A binder for this site on the anti-sigma factor antagonist from Actinomadura faced a mixed chemical problem. Exposed leucines, alanines and a phenylalanine lay among acidic, basic and amide side chains, so covering the nonpolar surface meant also accommodating polar groups that are costly to remove from water. All structures and outcomes described here were predicted by a model and have not been verified by experiment.

Target sequence: MRPTPSVLRVYRADDCDIVSFPAEVDLLNDQKIRTQLLWLLNTNPRAVILDLSGTRFCAACGVDAIFRACIRAKALGIRVGLLSPNGGPVSRIIQVTGLNRAIPTTTDRSEALSAVHTTT

Starting design, an 84-residue minibinder: SLRRAIRDVIRIAREILERGGRPDPALEERFLDAVLRYSRESGLDPDAGSRRARARARSSLEIMFAVEPEEDLRYLIERLRRLL

Initially, binder helices 2, 3 and 4 surrounded target Leu27 and Leu28, with helix 3 also reaching target Gln31 and Ala60, and helix 4 reaching target Glu24, Asp26 and Phe57. Each design was made from, and compared with, the best so far, called the reference. Substitutions were carried forward only when predicted binding improved.

## Design 1: Positions 44, 56 and 76

L44F, R56L and L76Q changed a loop leucine that grazed the target, an arginine whose backbone hydrogen-bonded to target Gln31, and a leucine resting on target Leu28. The design was predicted to bind far worse. No reliable bound arrangement emerged; placing a polar amide against Leu28 may have contributed.

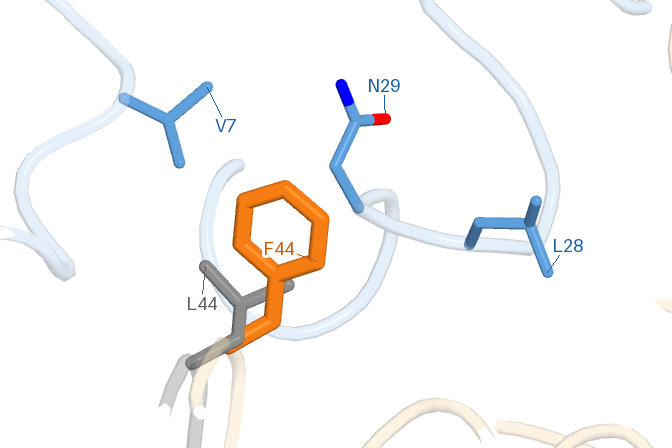
L44F near target Val7, Leu28 and Asn29, with the old side chain gray, the new one orange and target residues blue. Here and below, any dashes link polar atoms that lie close in one sampled model; a bond that most other predictions lack is treated as absent in the text.

## Design 2: Positions 63 and 83

I63A shortened a helix 3 side chain lying against target Ala60, Cys61 and Asp64, while L83R changed one without a lasting contact. Predicted binding was about the same. Binder Ala63 retained only the Asp64 contact, suggesting that the isoleucine's bulk was dispensable.

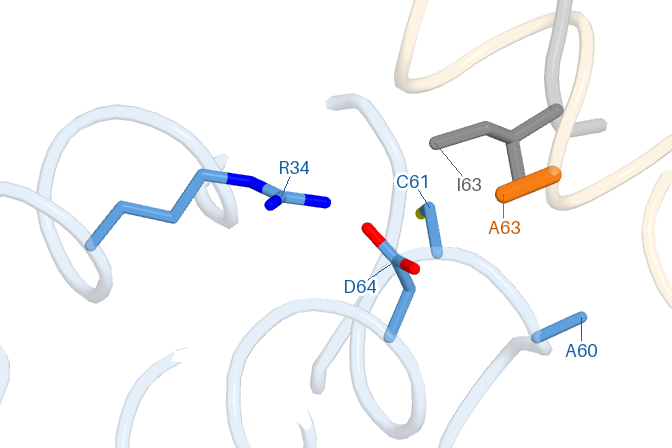
I63A beside target Arg34, Ala60, Cys61 and Asp64.

## Design 3: Positions 44 and 79

L44N replaced the lightly touching loop leucine, and R79S replaced an arginine that covered target Leu28 and formed salt bridges with target Glu24 and Asp26. This pair was predicted to bind worse. Binder Asn44 hydrogen-bonded to the Leu28 backbone, but Ser79 hardly reached the target. The lost charge pairing probably outweighed the new bond.

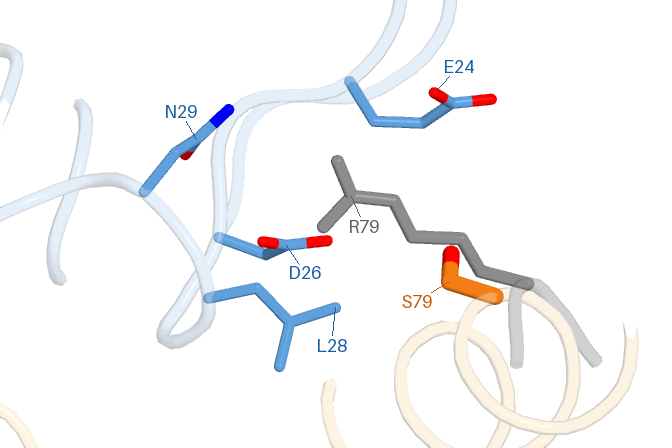
R79S with target Glu24, Asp26, Leu28 and Asn29.

## Design 4: Positions 46 and 64

Before P46D and M64F, the proline touched target Thr4 and the methionine touched target Leu27. The substitutions left predicted binding essentially unchanged. Binder Phe64 reached target Ala59 as well as Leu27, while Asp46 found no partner and binder Asp72 lost its hydrogen bond. Gains and losses may have cancelled.

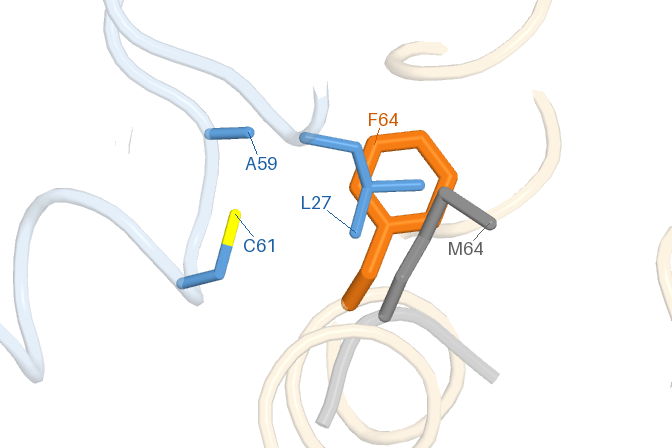
M64F against target Leu27, Ala59 and Cys61.

## Design 5: Positions 31, 43 and 64

F31L and M64V altered side chains covering target Leu27, and G43L altered a loop glycine that skimmed target Pro5. The model predicted far worse binding and could not place the binder with confidence. Smaller side chains may have left Leu27 poorly covered, or the loop may have needed glycine's flexibility.

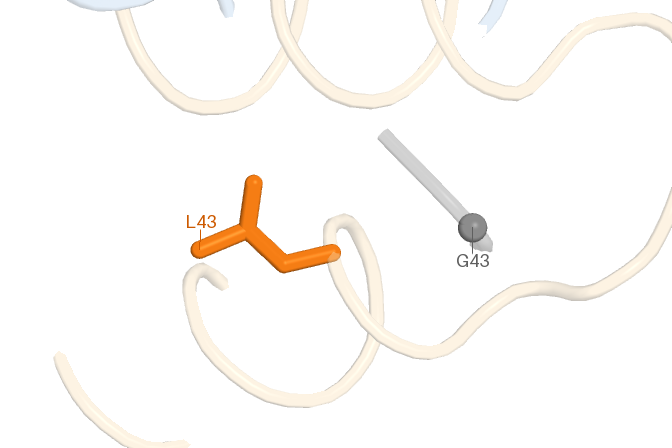
G43L, overlaid on the reference pose, with no target residue near enough to draw.

## Design 6: Positions 38, 72 and 76

Y38F and L76M changed residues contacting target Leu28. D72L replaced an aspartate that touched target Ala59 and hydrogen-bonded to the backbone of target Ala60. Binding was predicted to be far worse, with no dependable complex to inspect. A leucine side chain cannot accept a hydrogen bond, making D72L a plausible but unisolated cause.

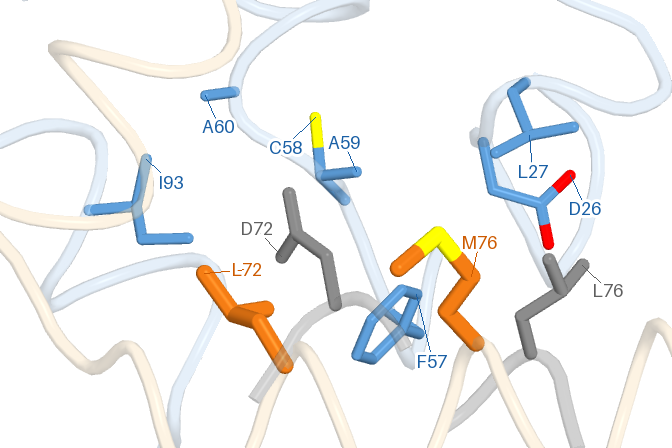
D72L and L76M near target Asp26, Leu27, Phe57, Ala59 and Ala60.

## Design 7: Positions 72, 75 and 82

On helix 4, D72Y replaced the same aspartate, Y75N a tyrosine against target Glu24 and Phe57, and R82N an arginine paired with Glu24. The resulting design was predicted to bind worse. Binder Tyr72 spread over target Asp26, Phe57 and Ala59 without the backbone bond, Asn75 kept only Phe57, and Asn82 lost contact. Added packing apparently could not compensate.

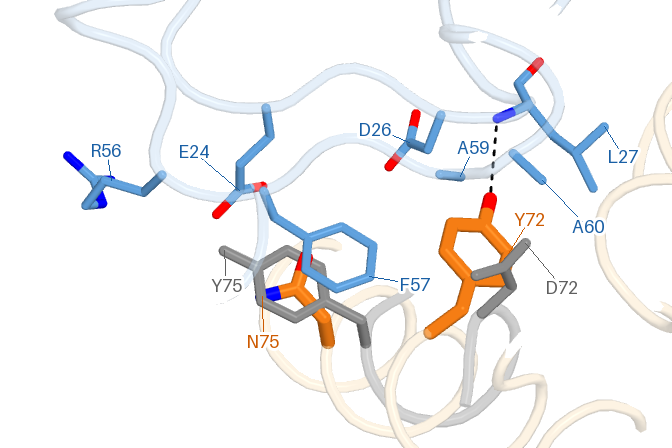
D72Y and Y75N among target Glu24, Asp26, Phe57, Ala59 and Ala60.

## Design 8: Positions 45 and 68

D45Y and E68Q replaced acidic loop residues, the first without a persistent contact and the second just brushing target Ile93. This design was predicted to bind better and became the reference, carrying both substitutions forward.

Binder Tyr45 lay against target Gln31 and Lys32 and hydrogen-bonded to their backbone, while Gln68 settled onto Ile93. An aromatic ring can cover the methylene groups of long polar side chains, so the gain plausibly came from a wider interface, although the substitutions were not tested separately. It came despite binder Arg79 losing its salt bridge to target Glu24.

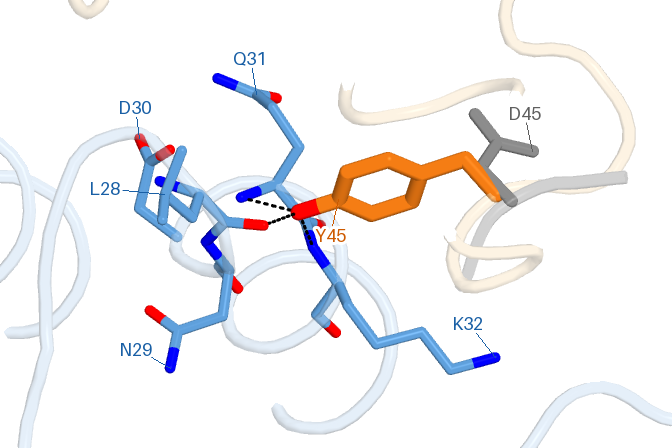
D45Y alongside target Leu28, Asn29, Asp30, Gln31 and Lys32.

## Design 9: Positions 71 and 72

E71W replaced a glutamate paired with target Arg92, and D72E lengthened the aspartate at target Ala59 and Ala60. Worse binding was predicted. Both new side chains touched target Phe57, and binder Glu72 preserved the backbone hydrogen bond. The cost may have come from losing the Arg92 salt bridge, or binder Gln68's contact with target Ile93.

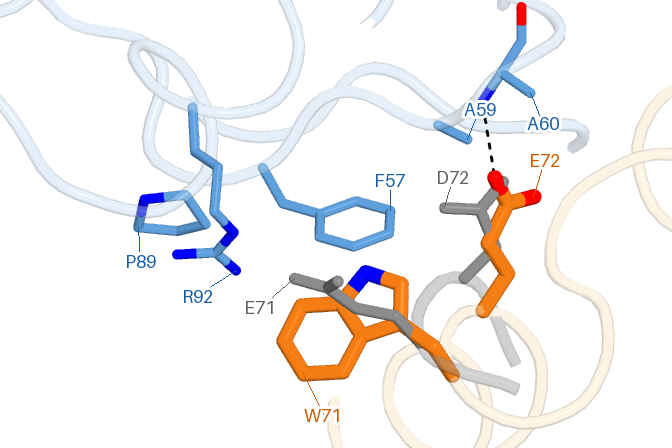
D72E and E71W near target Phe57, Ala59, Ala60, Pro89 and Arg92.

## Design 10: Positions 59 and 63

S59R changed a serine with no regular partner, and I63Y enlarged the isoleucine on target Ala60 and Asp64. The combination was predicted to bind worse. Binder Tyr63 added contact with target Val63, but binder Arg59 approached target Arg68. Repulsion in this arrangement, or crowding by the ring, could have been responsible.

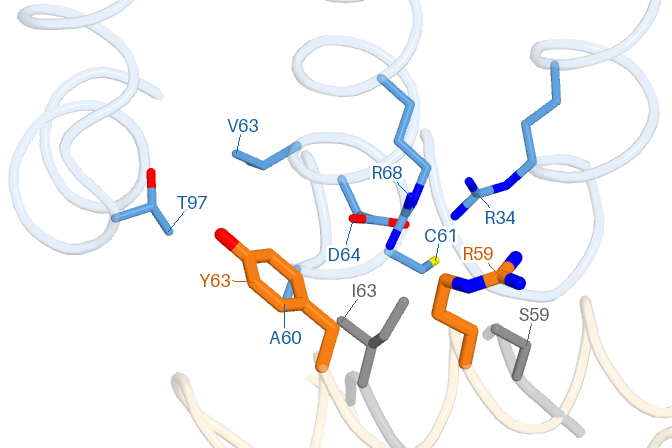
I63Y and S59R facing target Ala60, Val63, Asp64 and Arg68.

## Design 11: Positions 45, 61 and 79

Y45M removed the ring on target Gln31 and Lys32, L61M changed a leucine glancing off target Leu27, and R79L removed the arginine paired with target Asp26. Predicted binding became far worse. Binder Met61 engaged Leu27, but Met45 kept only Gln31, and Leu79 touched only target Glu24. Hydrocarbon beside a carboxylate was probably a poor exchange for a salt bridge.

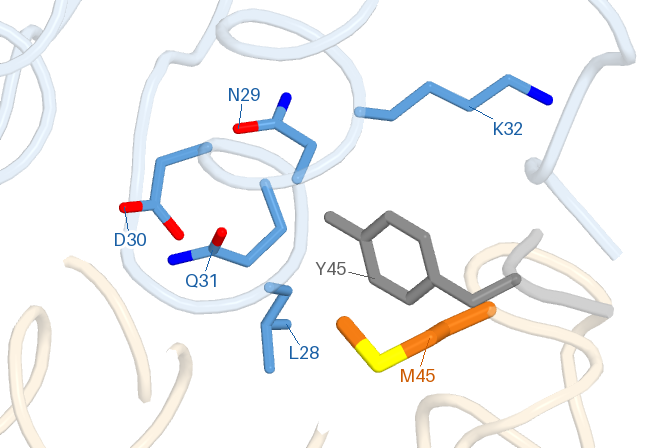
Y45M beside target Leu28, Gln31 and Lys32.

## Design 12: Positions 44, 61 and 76

L44F, L61I and L76V replaced leucines that respectively touched target Asn29, grazed target Leu27 and covered target Leu28. This design was expected to bind worse. Binder Phe44 added contacts with target Val7 and Lys32, but Ile61 lost contact and Val76 shifted to target Asp26 and Leu27. Beta-branched residues may have suited these helical positions less well than leucine.

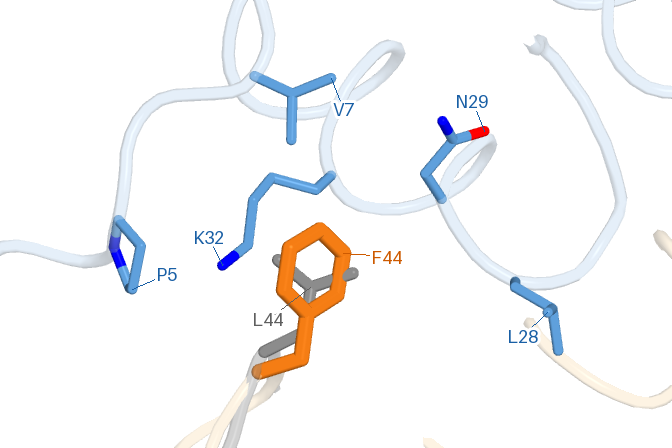
L44F among target Pro5, Val7, Leu28, Asn29 and Lys32.

## Design 13: Positions 44, 63 and 72

L44F again replaced the leucine at target Asn29, now with I63R at target Ala60 and Asp64, and D72P at the Ala60 backbone bond. The prediction was for far worse binding. Binder Phe44 repeated its added contacts and Arg63 formed a salt bridge with Asp64, but Pro72 touched only target Phe57. Losing the aspartate's hydrogen bond was again a likely cost, and proline may also have disturbed helix 4.

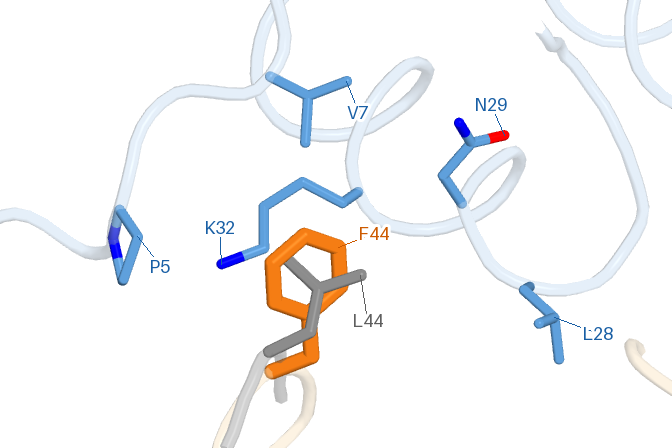
L44F with target Val7, Asn29 and Lys32 nearby.

## Design 14: Positions 67 and 79

V67S replaced a valine on target Ala60, and R79L replaced the arginine spanning target Glu24, Asp26 and Leu28. The design was predicted to bind far worse, and its placement was uncertain. The likely trouble was a double mismatch, with a hydroxyl offered to nonpolar surface and hydrocarbon offered to acids.

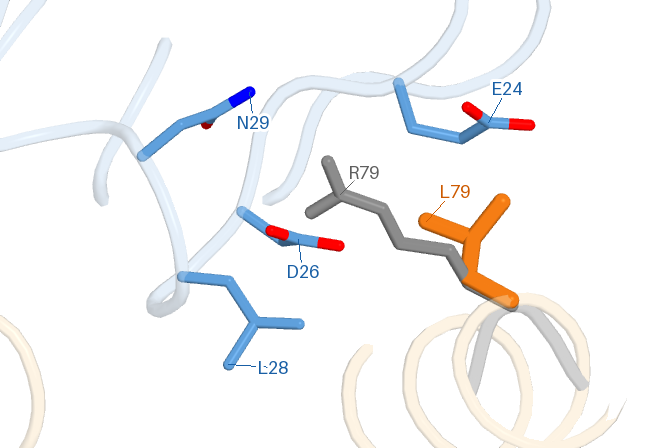
R79L, overlaid on the reference pose, near target Glu24, Asp26, Leu28 and Asn29.

## Design 15: Positions 38 and 56

Y38I changed a tyrosine against target Leu28, and R56Y changed the arginine at target Gln31. Together they made predicted binding far worse. Both new residues still touched those partners, but the hydrogen bond from position 56 disappeared, as did those from binder Tyr45. The substitutions may have displaced the loop between them.

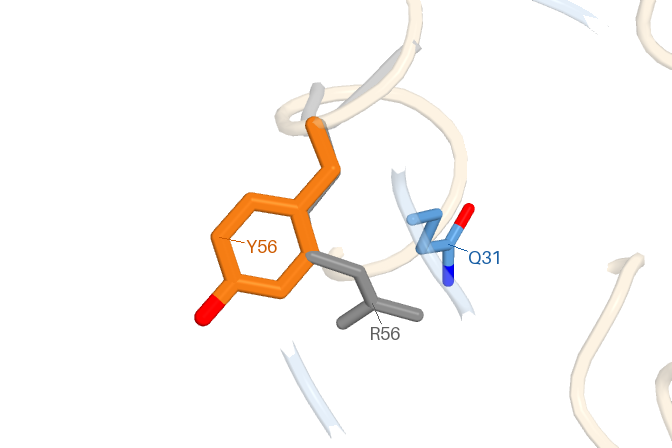
R56Y next to target Gln31.

## Design 16: Positions 44, 59 and 75

L44D replaced the leucine on target Asn29, S59R the unengaged serine, and Y75H a tyrosine then touching target Phe57 and Pro89. Better binding was predicted, and all three substitutions passed into the new reference.

Binder Asp44 formed a salt bridge with target Lys32. His75 kept the Phe57 contact, reached target Glu24 and hydrogen-bonded to target Asp26, while binder Arg79 regained its Glu24 salt bridge. Binder Arg82 also no longer sat near the like charge of target Arg56. Since Arg59 made no lasting contact, improved polar matching at positions 44 and 75 was the likeliest explanation, though neither was isolated.

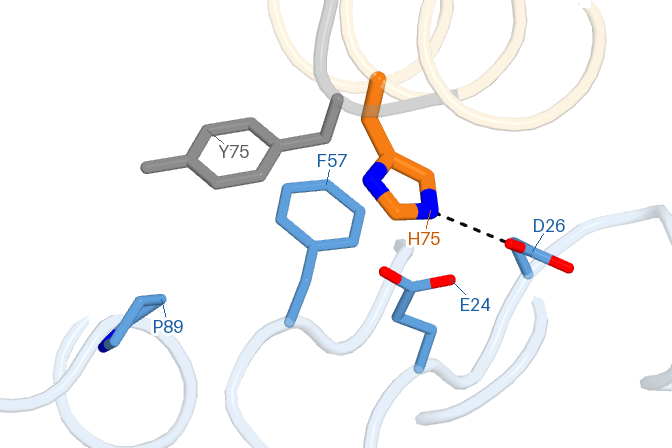
Y75H with target Glu24, Asp26, Phe57 and Pro89.

## Design 17: Positions 12, 39 and 60

I12T and S39L changed residues without stable target contacts, whereas S60I replaced a serine hydrogen-bonded to target Asp30 and Gln31. This set was predicted to bind worse. Binder Leu39 reached target Leu28 and Ile60 touched target Cys61, but these nonpolar contacts apparently did not repay the loss of the serine's bonds.

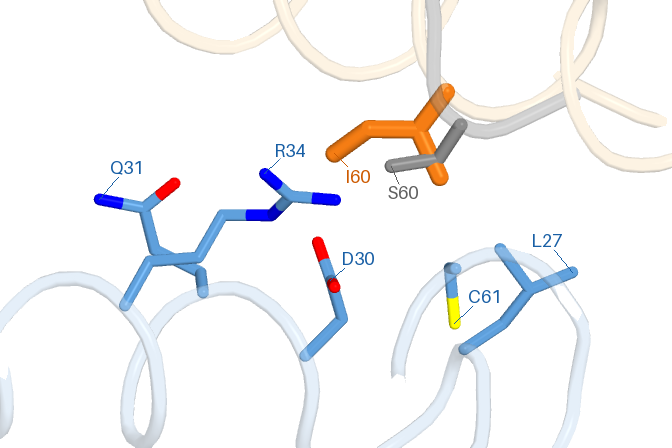
S60I amid target Leu27, Asp30, Gln31, Arg34 and Cys61.

## Design 18: Positions 45, 80 and 83

Y45F removed a hydroxyl then bonded to the backbone of target Leu28 and Lys32. L80M and L83M changed leucines in firm and faint contact, respectively, with Leu28. Predicted binding hardly moved. The methionines behaved like the leucines, and binder Phe45 stayed on target Gln31 and Lys32 without hydrogen bonds, suggesting that the ring mattered more than its hydroxyl.

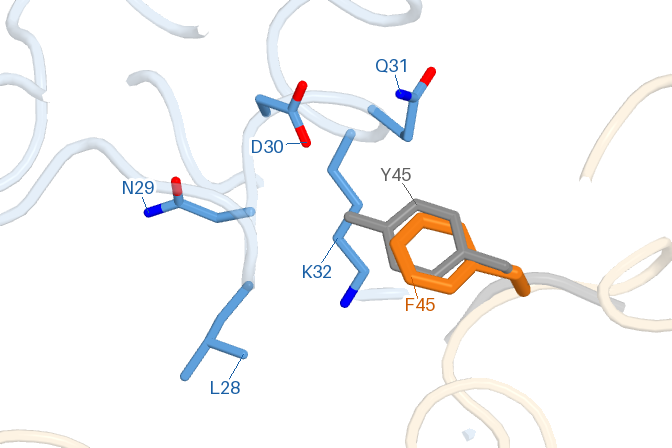
Y45F against target Leu28, Gln31 and Lys32.

## Design 19: Positions 61, 72 and 80

L61V and L80F replaced leucines on target Leu27 and Leu28, respectively, and D72L replaced the aspartate bonded to target Ala60. The design was predicted to bind far worse. Binder Phe80 kept its contact, but Val61 scarcely reached Leu27, and binder Leu76 slipped off Leu28. Leu72 touched target Phe57 and Ala59 without a hydrogen bond. Looser packing and the missing bond probably both contributed.

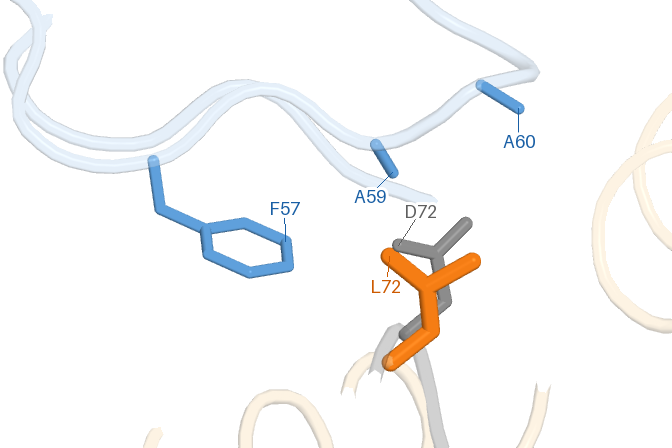
D72L beside target Phe57, Ala59 and Ala60.

## What the predictions favored

Design 16 was the best overall and was predicted to bind far better than the starting design. It carried L44D, D45Y, S59R, E68Q and Y75H.

Final sequence: SLRRAIRDVIRIAREILERGGRPDPALEERFLDAVLRYSRESGDYPDAGSRRARARARRSLEIMFAVQPEEDLRHLIERLRRLL

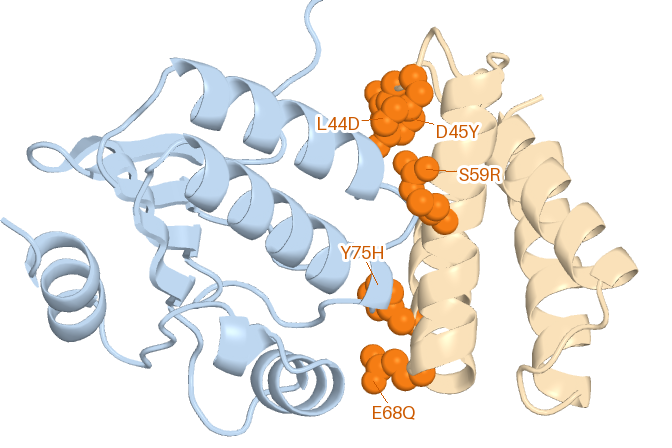
The final complex, with the target pale blue, the binder pale orange and side chains that differ from the start as orange spheres.

The predictions favored a nonpolar center, with binder Leu61 and Met64 on target Leu27, binder Tyr38, Leu76 and Leu80 around target Leu28, and binder Val67 on target Ala60 and Ile93. Alanine at binder position 63, phenylalanine at 64 and methionine at 80 appeared tolerable.

Around this center, they favored matched polar groups. Binder His75, Arg79 and Arg82 met the acidic patch of target Glu24 and Asp26, while binder Asp44 and Glu71 paired with target Lys32 and Arg92, respectively. Hydrogen bonds linked binder Asp72 to the target Ala60 backbone, binder Ser60 to target Asp30 and Gln31, and binder Arg56 to that same glutamine. An aromatic ring at binder position 45 covered target Gln31 and Lys32, and binder Gln68 reached target Ile93.

They disfavored designs that put beta-branched residues at binder positions 61 and 76, or gave up the polar interactions at 60, 71, 72 or 79, even where new packing appeared. Because substitutions always came in groups, these preferences remained inferences, but together they pointed toward a binder that enclosed the target's exposed leucines and gave the surrounding charges and backbone groups complementary partners.